Shaping a Minibinder Against a Bacterial Four Helix Bundle Protein

The starting design is a 63-residue minibinder that lays its second and third helices against a bacterial four helix bundle protein.

Target: MPGQALEKRTKAFAVRVIRFVESLSLSRAMESVRVQLIRAATSIGANYREANRAESKKDFLHKVSIVGKEASETFYWLELMDALGLGDSAERMALIQECNESVAIFTRIGRTLKTRLSRSRSRLGLGRGRRKERSSDRGTQTQP

Starting binder: MEEEKKLSREALILYLFVYAYVKNFPDADEGEIEELLEELAKGFGDITPEDVEIIKRLVLESR

A model of the two together, with the target as the first chain:
Amino acid sequence: MPGQALEKRTKAFAVRVIRFVESLSLSRAMESVRVQLIRAATSIGANYREANRAESKKDFLHKVSIVGKEASETFYWLELMDALGLGDSAERMALIQECNESVAIFTRIGRTLKTRLSRSRSRLGLGRGRRKERSSDRGTQTQP
Amino acid sequence: MEEEKKLSREALILYLFVYAYVKNFPDADEGEIEELLEELAKGFGDITPEDVEIIKRLVLESR
Repeated sequence: MPGQALEKRTKAFAVRVIRFVESLSLSRAMESVRVQLIRAATSIGANYREANRAESKKDFLHKVSIVGKEASETFYWLELMDALGLGDSAERMALIQECNESVAIFTRIGRTLKTRLSRSRSRLGLGRGRRKERSSDRGTQTQP
Repeated sequence: MEEEKKLSREALILYLFVYAYVKNFPDADEGEIEELLEELAKGFGDITPEDVEIIKRLVLESR
């Protein structure tokens, strides 16, 4: 089912990250990085799943933008582990590749949707201040 | 689907996203979907025009 495939893929990625991190013997100084990596990685799929249940395009855009930010943070933590040579090299590189594809996709999508939503709101006058809704014939409307 | 197997790695992810997007917003007209897909594809270095045409066809046929 293509409609659920990306939810399954982002969930599988999160599981892979958790298993990778749990296989590591990390110093106490690195425990914060472990916690942050897992939190960010699991948030990718969680927020994407919520995006697919959004009530409006604005709500959808908001959730997708969060997905992009979480993917970018996850990528940074994985790059840090790569710089330190932590864990199995092949699995680490596979996670980095998968994460990089997620960053590219969701960051681009978020920017594109944000730009399109802003153009729509500007044409309707929604992106202007409230001063414009006076007796002007273009009144301000709040639209999702 | 044999056409899905022709997609590059990035193009497959884009297809899955756009498919889900259309399911979430079924009132989007065909022109909006095509424009969105083309805008998204421009940001991906490995997505070819052939990939875009495959994705477009697959998404629109699924509506």

The binder's second helix runs from target Glu101, past the target's N-terminal end, to target Asn52 and Phe60. Its third helix follows the target's arginine-rich stretch from Arg108 to Arg119. All structures and outcomes here come from computed predictions of the interface, not from measured affinities. Each round mutates the best binder so far, called the incumbent.

Problem: What does Gly43Glu, in the third helix, do for the starting design?

Solution: The prediction is about level, so the starting design stays. Glu43 keeps the backbone hydrogen bond to target Arg108, packs against that residue and adds a salt bridge to target Arg111. These contacts bring no clear gain.

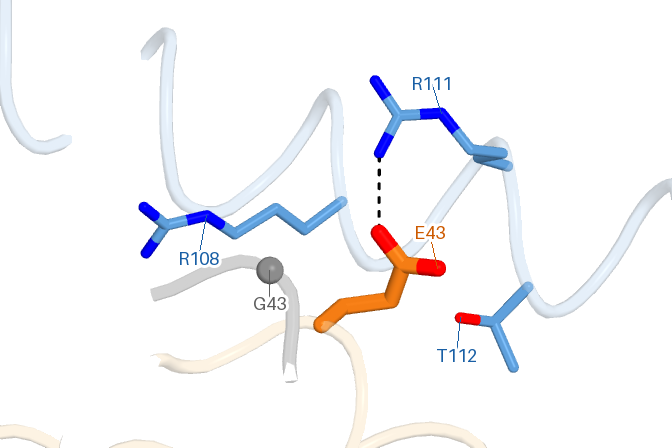
Gly43Glu beside target Arg108, Arg111 and Thr112, with the old residue gray, the new one orange and target residues blue. Dashes in these pictures mark polar contacts in a single prediction; only those that persist from model to model count as bonds in the text.

Problem: How does Phe17Met in the second helix fare with Glu32Asp in the third?

Solution: The pair comes out far behind in the prediction. Phe17 rests against target Tyr48, Phe60 and Ile109, whereas Glu32 only grazes the target. The variant cannot be placed reliably, but losing the central aromatic ring seems the likelier cause.

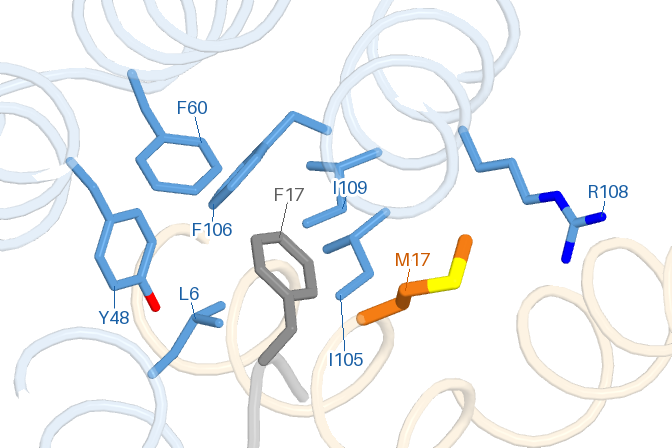
Phe17Met among target Tyr48, Phe60 and Ile109.

Problem: What follows from Leu16Tyr and Asn24Arg, both in the second helix?

Solution: This variant is expected to be a stronger binder and becomes the incumbent. Tyr16 covers target Pro2 and Ala5, as leucine does. Arg24 stays against target Asn52 but hydrogen bonds to the backbone of target Ala54 instead. Either the broader ring or arginine's longer reach could account for the gain.

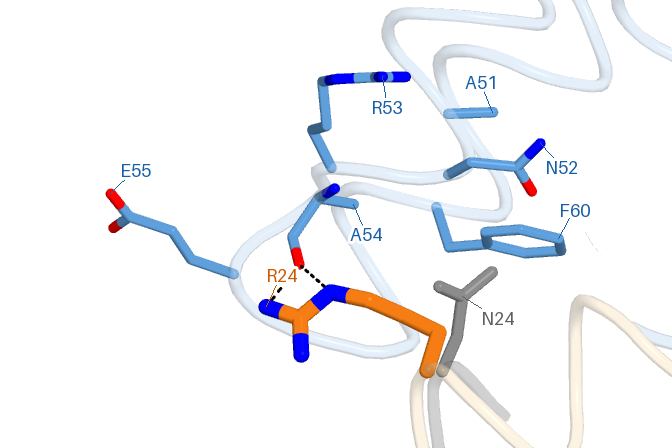
Asn24Arg near target Asn52 and Ala54.

Problem: Where do Leu36Glu and Glu39Asp, in the third helix, leave the design?

Solution: It falls behind in the prediction. Glu36 adds a salt bridge to target Arg116, which leucine simply lies against, and Asp39 retains the bridges to target Arg116 and Arg119. However, binder Tyr21 loses target Leu113. The extra charge pair may not repay the loss of nonpolar packing.

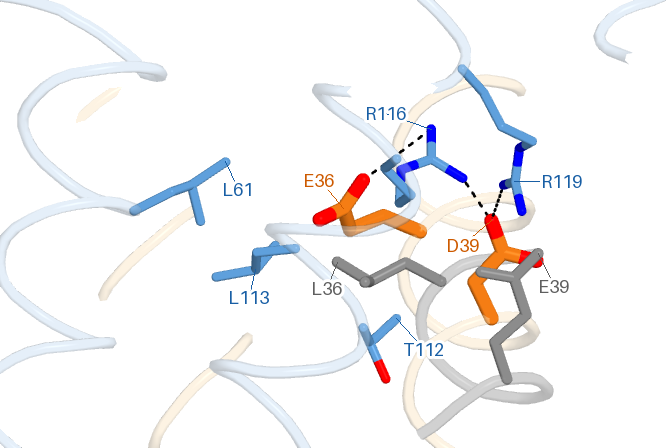
Leu36Glu and Glu39Asp facing target Leu113, Arg116 and Arg119.

Problem: What happens with Arg24Trp, at the end of the second helix?

Solution: A weaker binder is expected, and Arg24 stays. Tryptophan spreads over target Ala54 through Lys57 and Phe60, but gives up the hydrogen bond to the target's Ala54 backbone, while binder Tyr21 loses target Phe60. A polar contact may suit this loop more than bulk does.

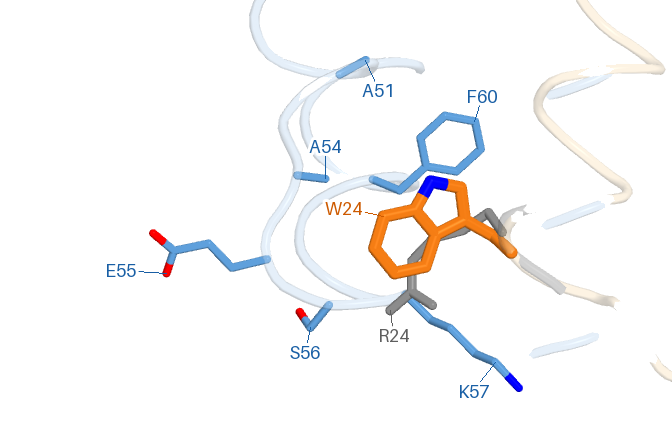
Arg24Trp near target Ala54, Lys57 and Phe60, with the old binder laid onto the new pose.

Problem: How does the second helix respond to Tyr21Glu?

Solution: The design drops far behind in the prediction and has no dependable docked position. Tyr21 spans target Phe60 and Leu113, and a carboxylate is probably a poor partner for those nonpolar side chains.

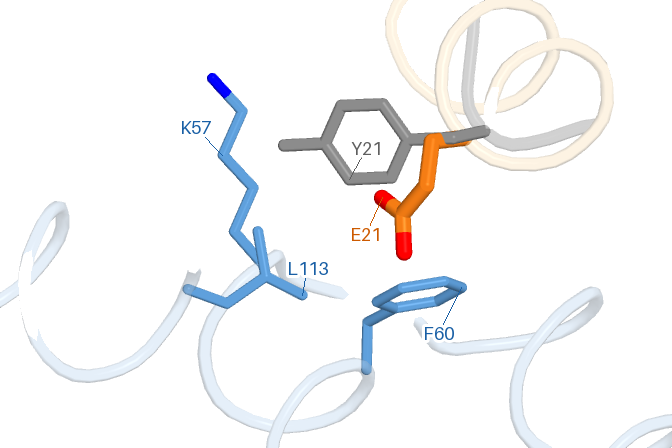
Tyr21Glu near target Lys57, Phe60 and Leu113, with the variant laid onto the earlier pose.

Problem: What is the effect of Arg9Gln and Leu40Gln, one on each contacting helix?

Solution: The variant is expected to be a weaker binder, and its placement is uncertain. Binder Arg9 forms salt bridges with target Glu98 and Glu101, while Leu40 sits against target Arg108, Ile109 and Thr112. Glutamine supplies neither the charge nor the hydrophobic surface, so either loss could matter.

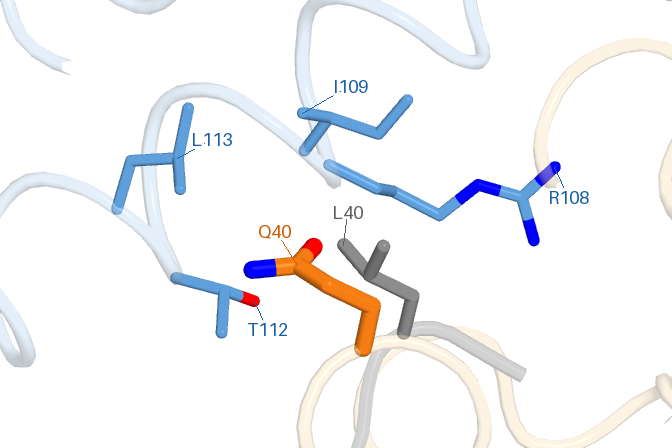
Leu40Gln beside target Arg108, Ile109 and Thr112.

Problem: How does Ile13Met, in the second helix, compare with the incumbent?

Solution: It comes out ahead in the prediction and is carried forward. Met13 keeps isoleucine's contacts with target Leu6, Arg9 and Ile105 and also reaches target Glu101. A flexible, unbranched chain may fit this partly polar patch more easily.

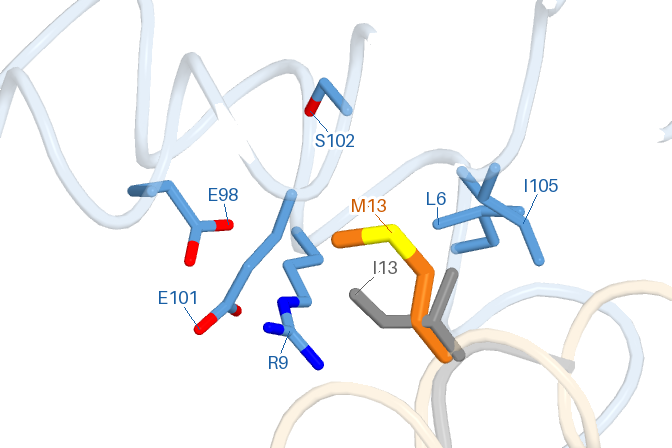
Ile13Met among target Leu6, Arg9, Glu101 and Ile105.

Problem: What do Leu14Ile and Tyr16Leu do together in the second helix?

Solution: They put the design behind in the prediction. Position 14 still touches target Ile105, but Leu16 lacks tyrosine's contact with target Leu6. Farther away, binder Glu39 loses its salt bridges to target Arg116 and Arg119. Neither mutation can be blamed separately.

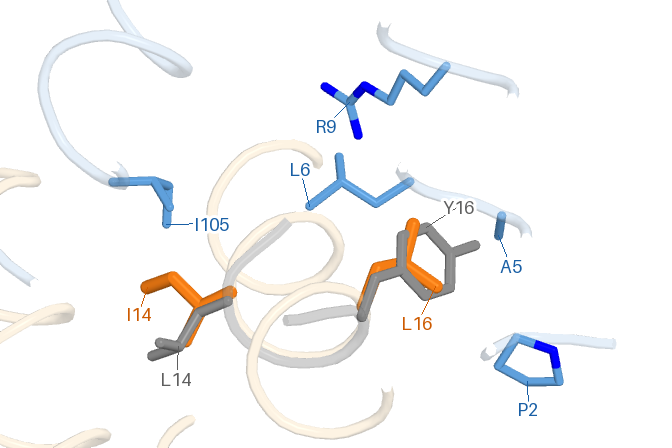
Leu14Ile and Tyr16Leu near target Pro2, Ala5, Leu6 and Ile105.

Problem: What comes of combining Phe17Tyr with Glu39Arg?

Solution: A much weaker binder is expected, with no trustworthy pose. Tyrosine brings a hydroxyl to the ring that meets target Phe60 and Ile109, and Arg39 reverses a charge paired with target Arg116 and Arg119. Both are plausible costs.

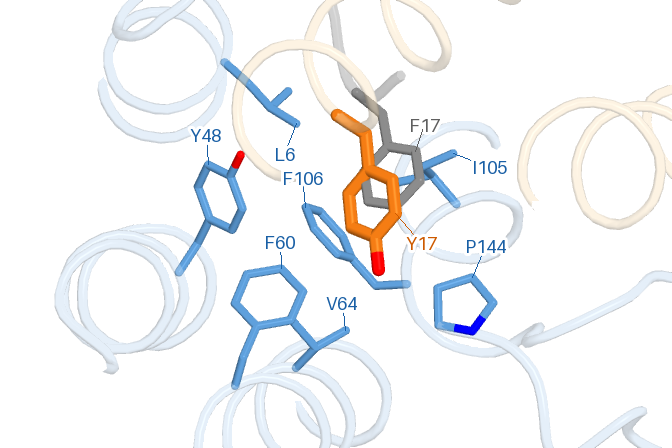
Phe17Tyr among target Leu6, Tyr48 and Phe60.

Problem: How do Arg9Lys and Met13Asn, a helical turn apart, fare?

Solution: The prediction puts them far behind. Lys9 finds no lasting partner, giving up arginine's salt bridges to target Glu98 and Glu101. Asn13 hydrogen bonds to target Arg9 and touches target Ile105, but covers less than methionine. Positive charge alone apparently does not preserve the contacts at binder position 9.

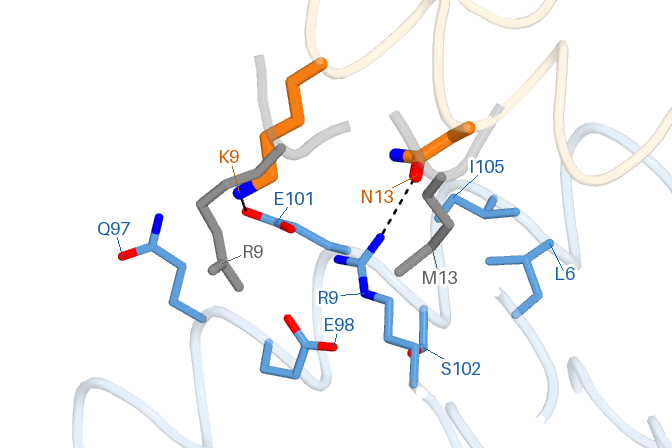
Arg9Lys and Met13Asn near target Arg9, Glu98, Glu101 and Ile105.

Problem: What does Ala28Met do in the loop between the contacting helices?

Solution: The result is expected to be a stronger binder and takes over as incumbent. Alanine has no consistent contact, and methionine only brushes target Lys57 and Arg116. So light a touch does not fully explain the gain.

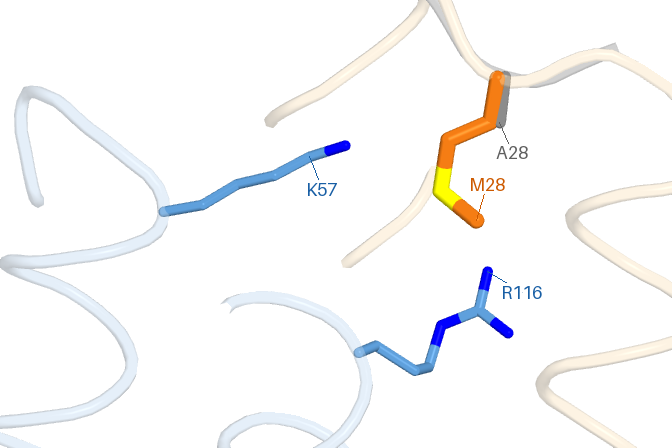
Ala28Met near target Lys57 and Arg116.

Problem: What happens when Phe17Tyr is made alone?

Solution: It lands far behind in the prediction. The ring still meets target Phe60 and Ile109, so the contacts do not reveal why. The added hydroxyl is the only chemical difference, which suggests a penalty for burying it in nonpolar surroundings.

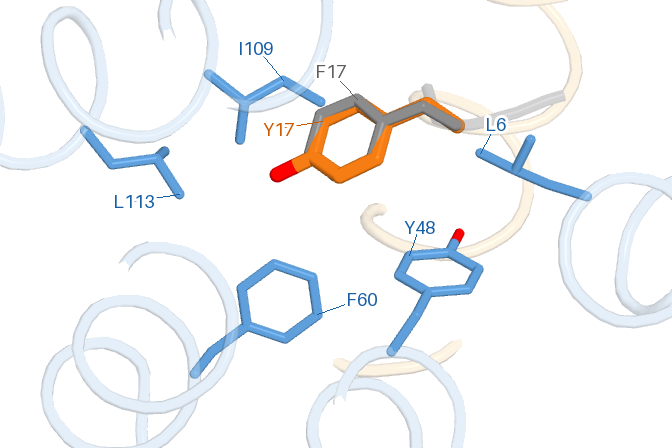
Phe17Tyr beside target Tyr48, Phe60 and Ile109.

Problem: How does Tyr16Phe fare together with Leu40Asn?

Solution: This design is expected to be a far weaker binder. Phe16 leaves target Pro2 and picks up target Gln4 and Arg9. Asn40 hydrogen bonds to target Arg108 and Thr112 but loses target Ile109. The whole binder shifts, taking its Phe17 and Tyr21 off target Phe60, which probably outweighs the new bonds.

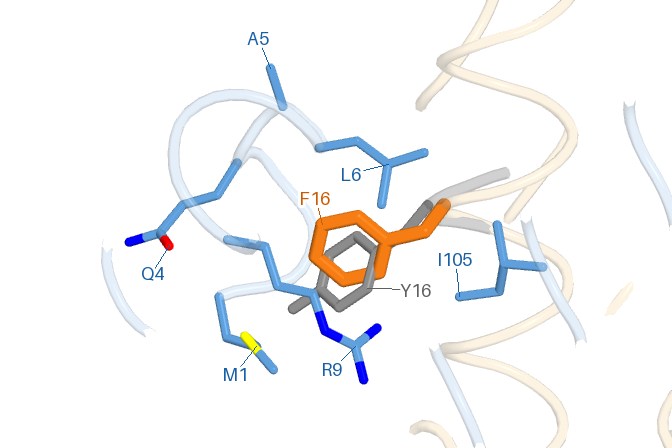
Tyr16Phe near target Gln4, Ala5, Leu6 and Arg9, with the old binder laid onto the new pose.

Problem: What difference does Tyr21Phe make?

Solution: The variant comes out behind in the prediction. Phe21 keeps target Phe60 and Leu113 and adds target Lys57. The hydroxyl seems useful at this position, although the contacts do not show how.

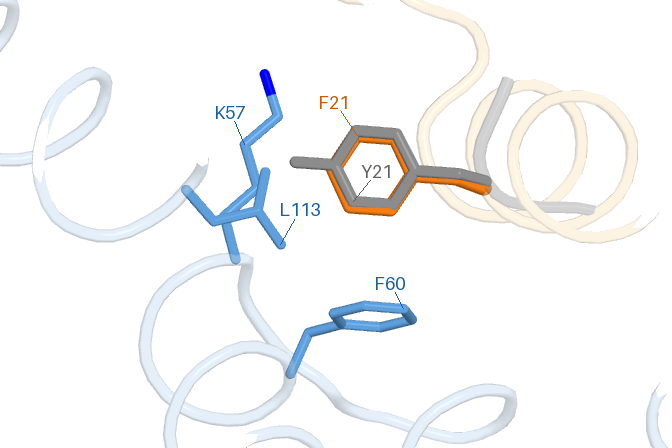
Tyr21Phe beside target Lys57, Phe60 and Leu113.

Problem: What results from Arg9Trp with Phe44Tyr, the latter in the third helix?

Solution: The prediction is essentially unchanged, and neither mutation is kept. Trp9 replaces the salt bridges with a hydrogen bond to target Glu101 and lies against target Arg9 without charge repulsion, perhaps an even trade. Tyr44 retains phenylalanine's contacts with target Ala104, Ile105 and Arg108.

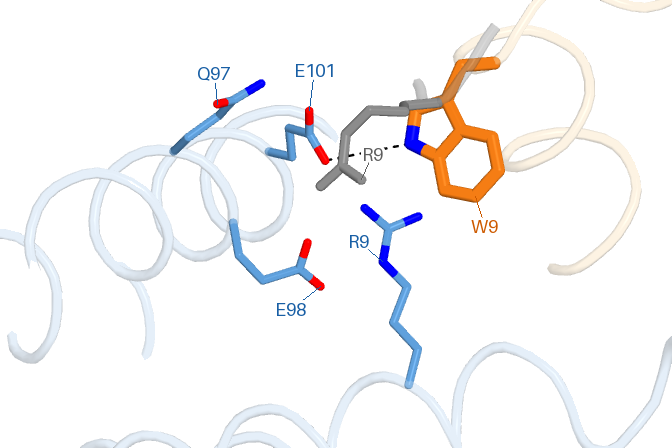
Binder Arg9Trp near target Arg9, Glu98 and Glu101.

Problem: Where does Leu14Met, in the second helix, leave the design?

Solution: It roughly ties in the prediction, so Leu14 stays. Leucine rests on target Ile105 while methionine only skims it, suggesting that this contact contributes little.

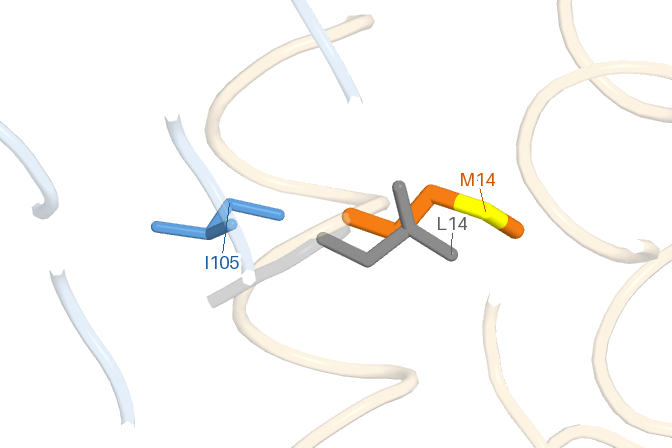
Leu14Met beside target Ile105.

Problem: What happens when Met13Asn is paired with Gly43Glu?

Solution: The pair comes out ahead in the prediction and is kept. Asn13 trades some of methionine's packing for a hydrogen bond to target Arg9. Glu43 fills an idle position, lying against target Arg108 and forming a salt bridge with target Arg111, while binder Glu10 gains one with target Arg108. Both mutations appear in earlier rounds without a gain, so their value seems to depend on the surrounding sequence.

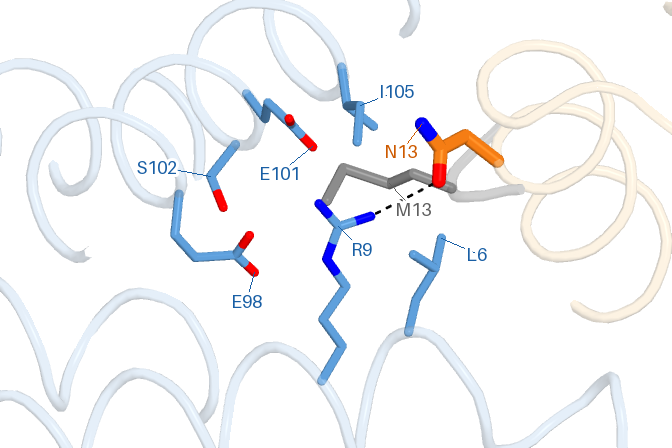
Met13Asn among target Leu6, Arg9, Glu101 and Ile105.

The best design overall carries Met13Asn's asparagine in place of the original Ile13, along with Leu16Tyr, Asn24Arg, Ala28Met and Gly43Glu. It is expected to be a much stronger binder than the start, and its interface is modelled with confidence.

Final binder: MEEEKKLSREALNLYYFVYAYVKRFPDMDEGEIEELLEELAKEFGDITPEDVEIIKRLVLESR

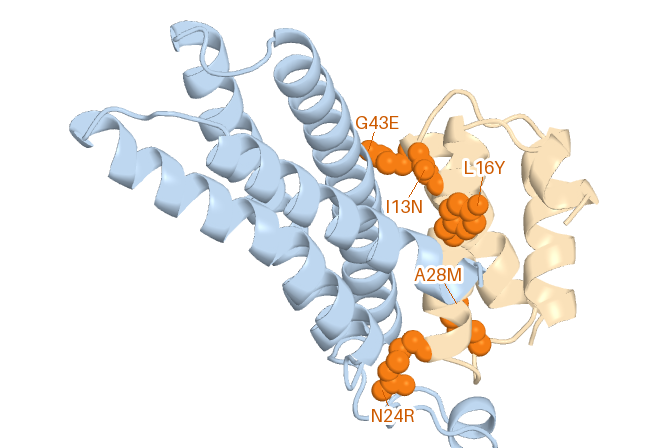
The final complex, with the target pale blue, the binder pale orange and side chains that differ from the start as orange spheres.

Against this target, the predictions favor a nonpolar center, with binder Phe17, Tyr21 and Leu40 covering target Phe60, Ile109 and Leu113. The rings are not interchangeable: position 17 prefers phenylalanine and position 21 tyrosine. Nearby, they favor binder Tyr16 over target Pro2, Ala5 and Leu6, binder Arg24 reaching the target's Ala54 backbone, and binder Met28 beside target Lys57.

Around that center, the favored design meets target Arg108, Arg111, Arg116 and Arg119 with glutamates at binder positions 10, 43 and 39, while keeping leucine at 36. Binder position 9 does best with a side chain that engages target Glu101, and position 13 accepts methionine or, in a suitable background, asparagine.

The predictions argue most clearly against a hydroxyl at binder position 17 and an acid at 21, and also against tryptophan at 24. Polar replacements for Leu40 and a positive charge at 39 look unfavorable too, though that evidence comes only from paired mutations.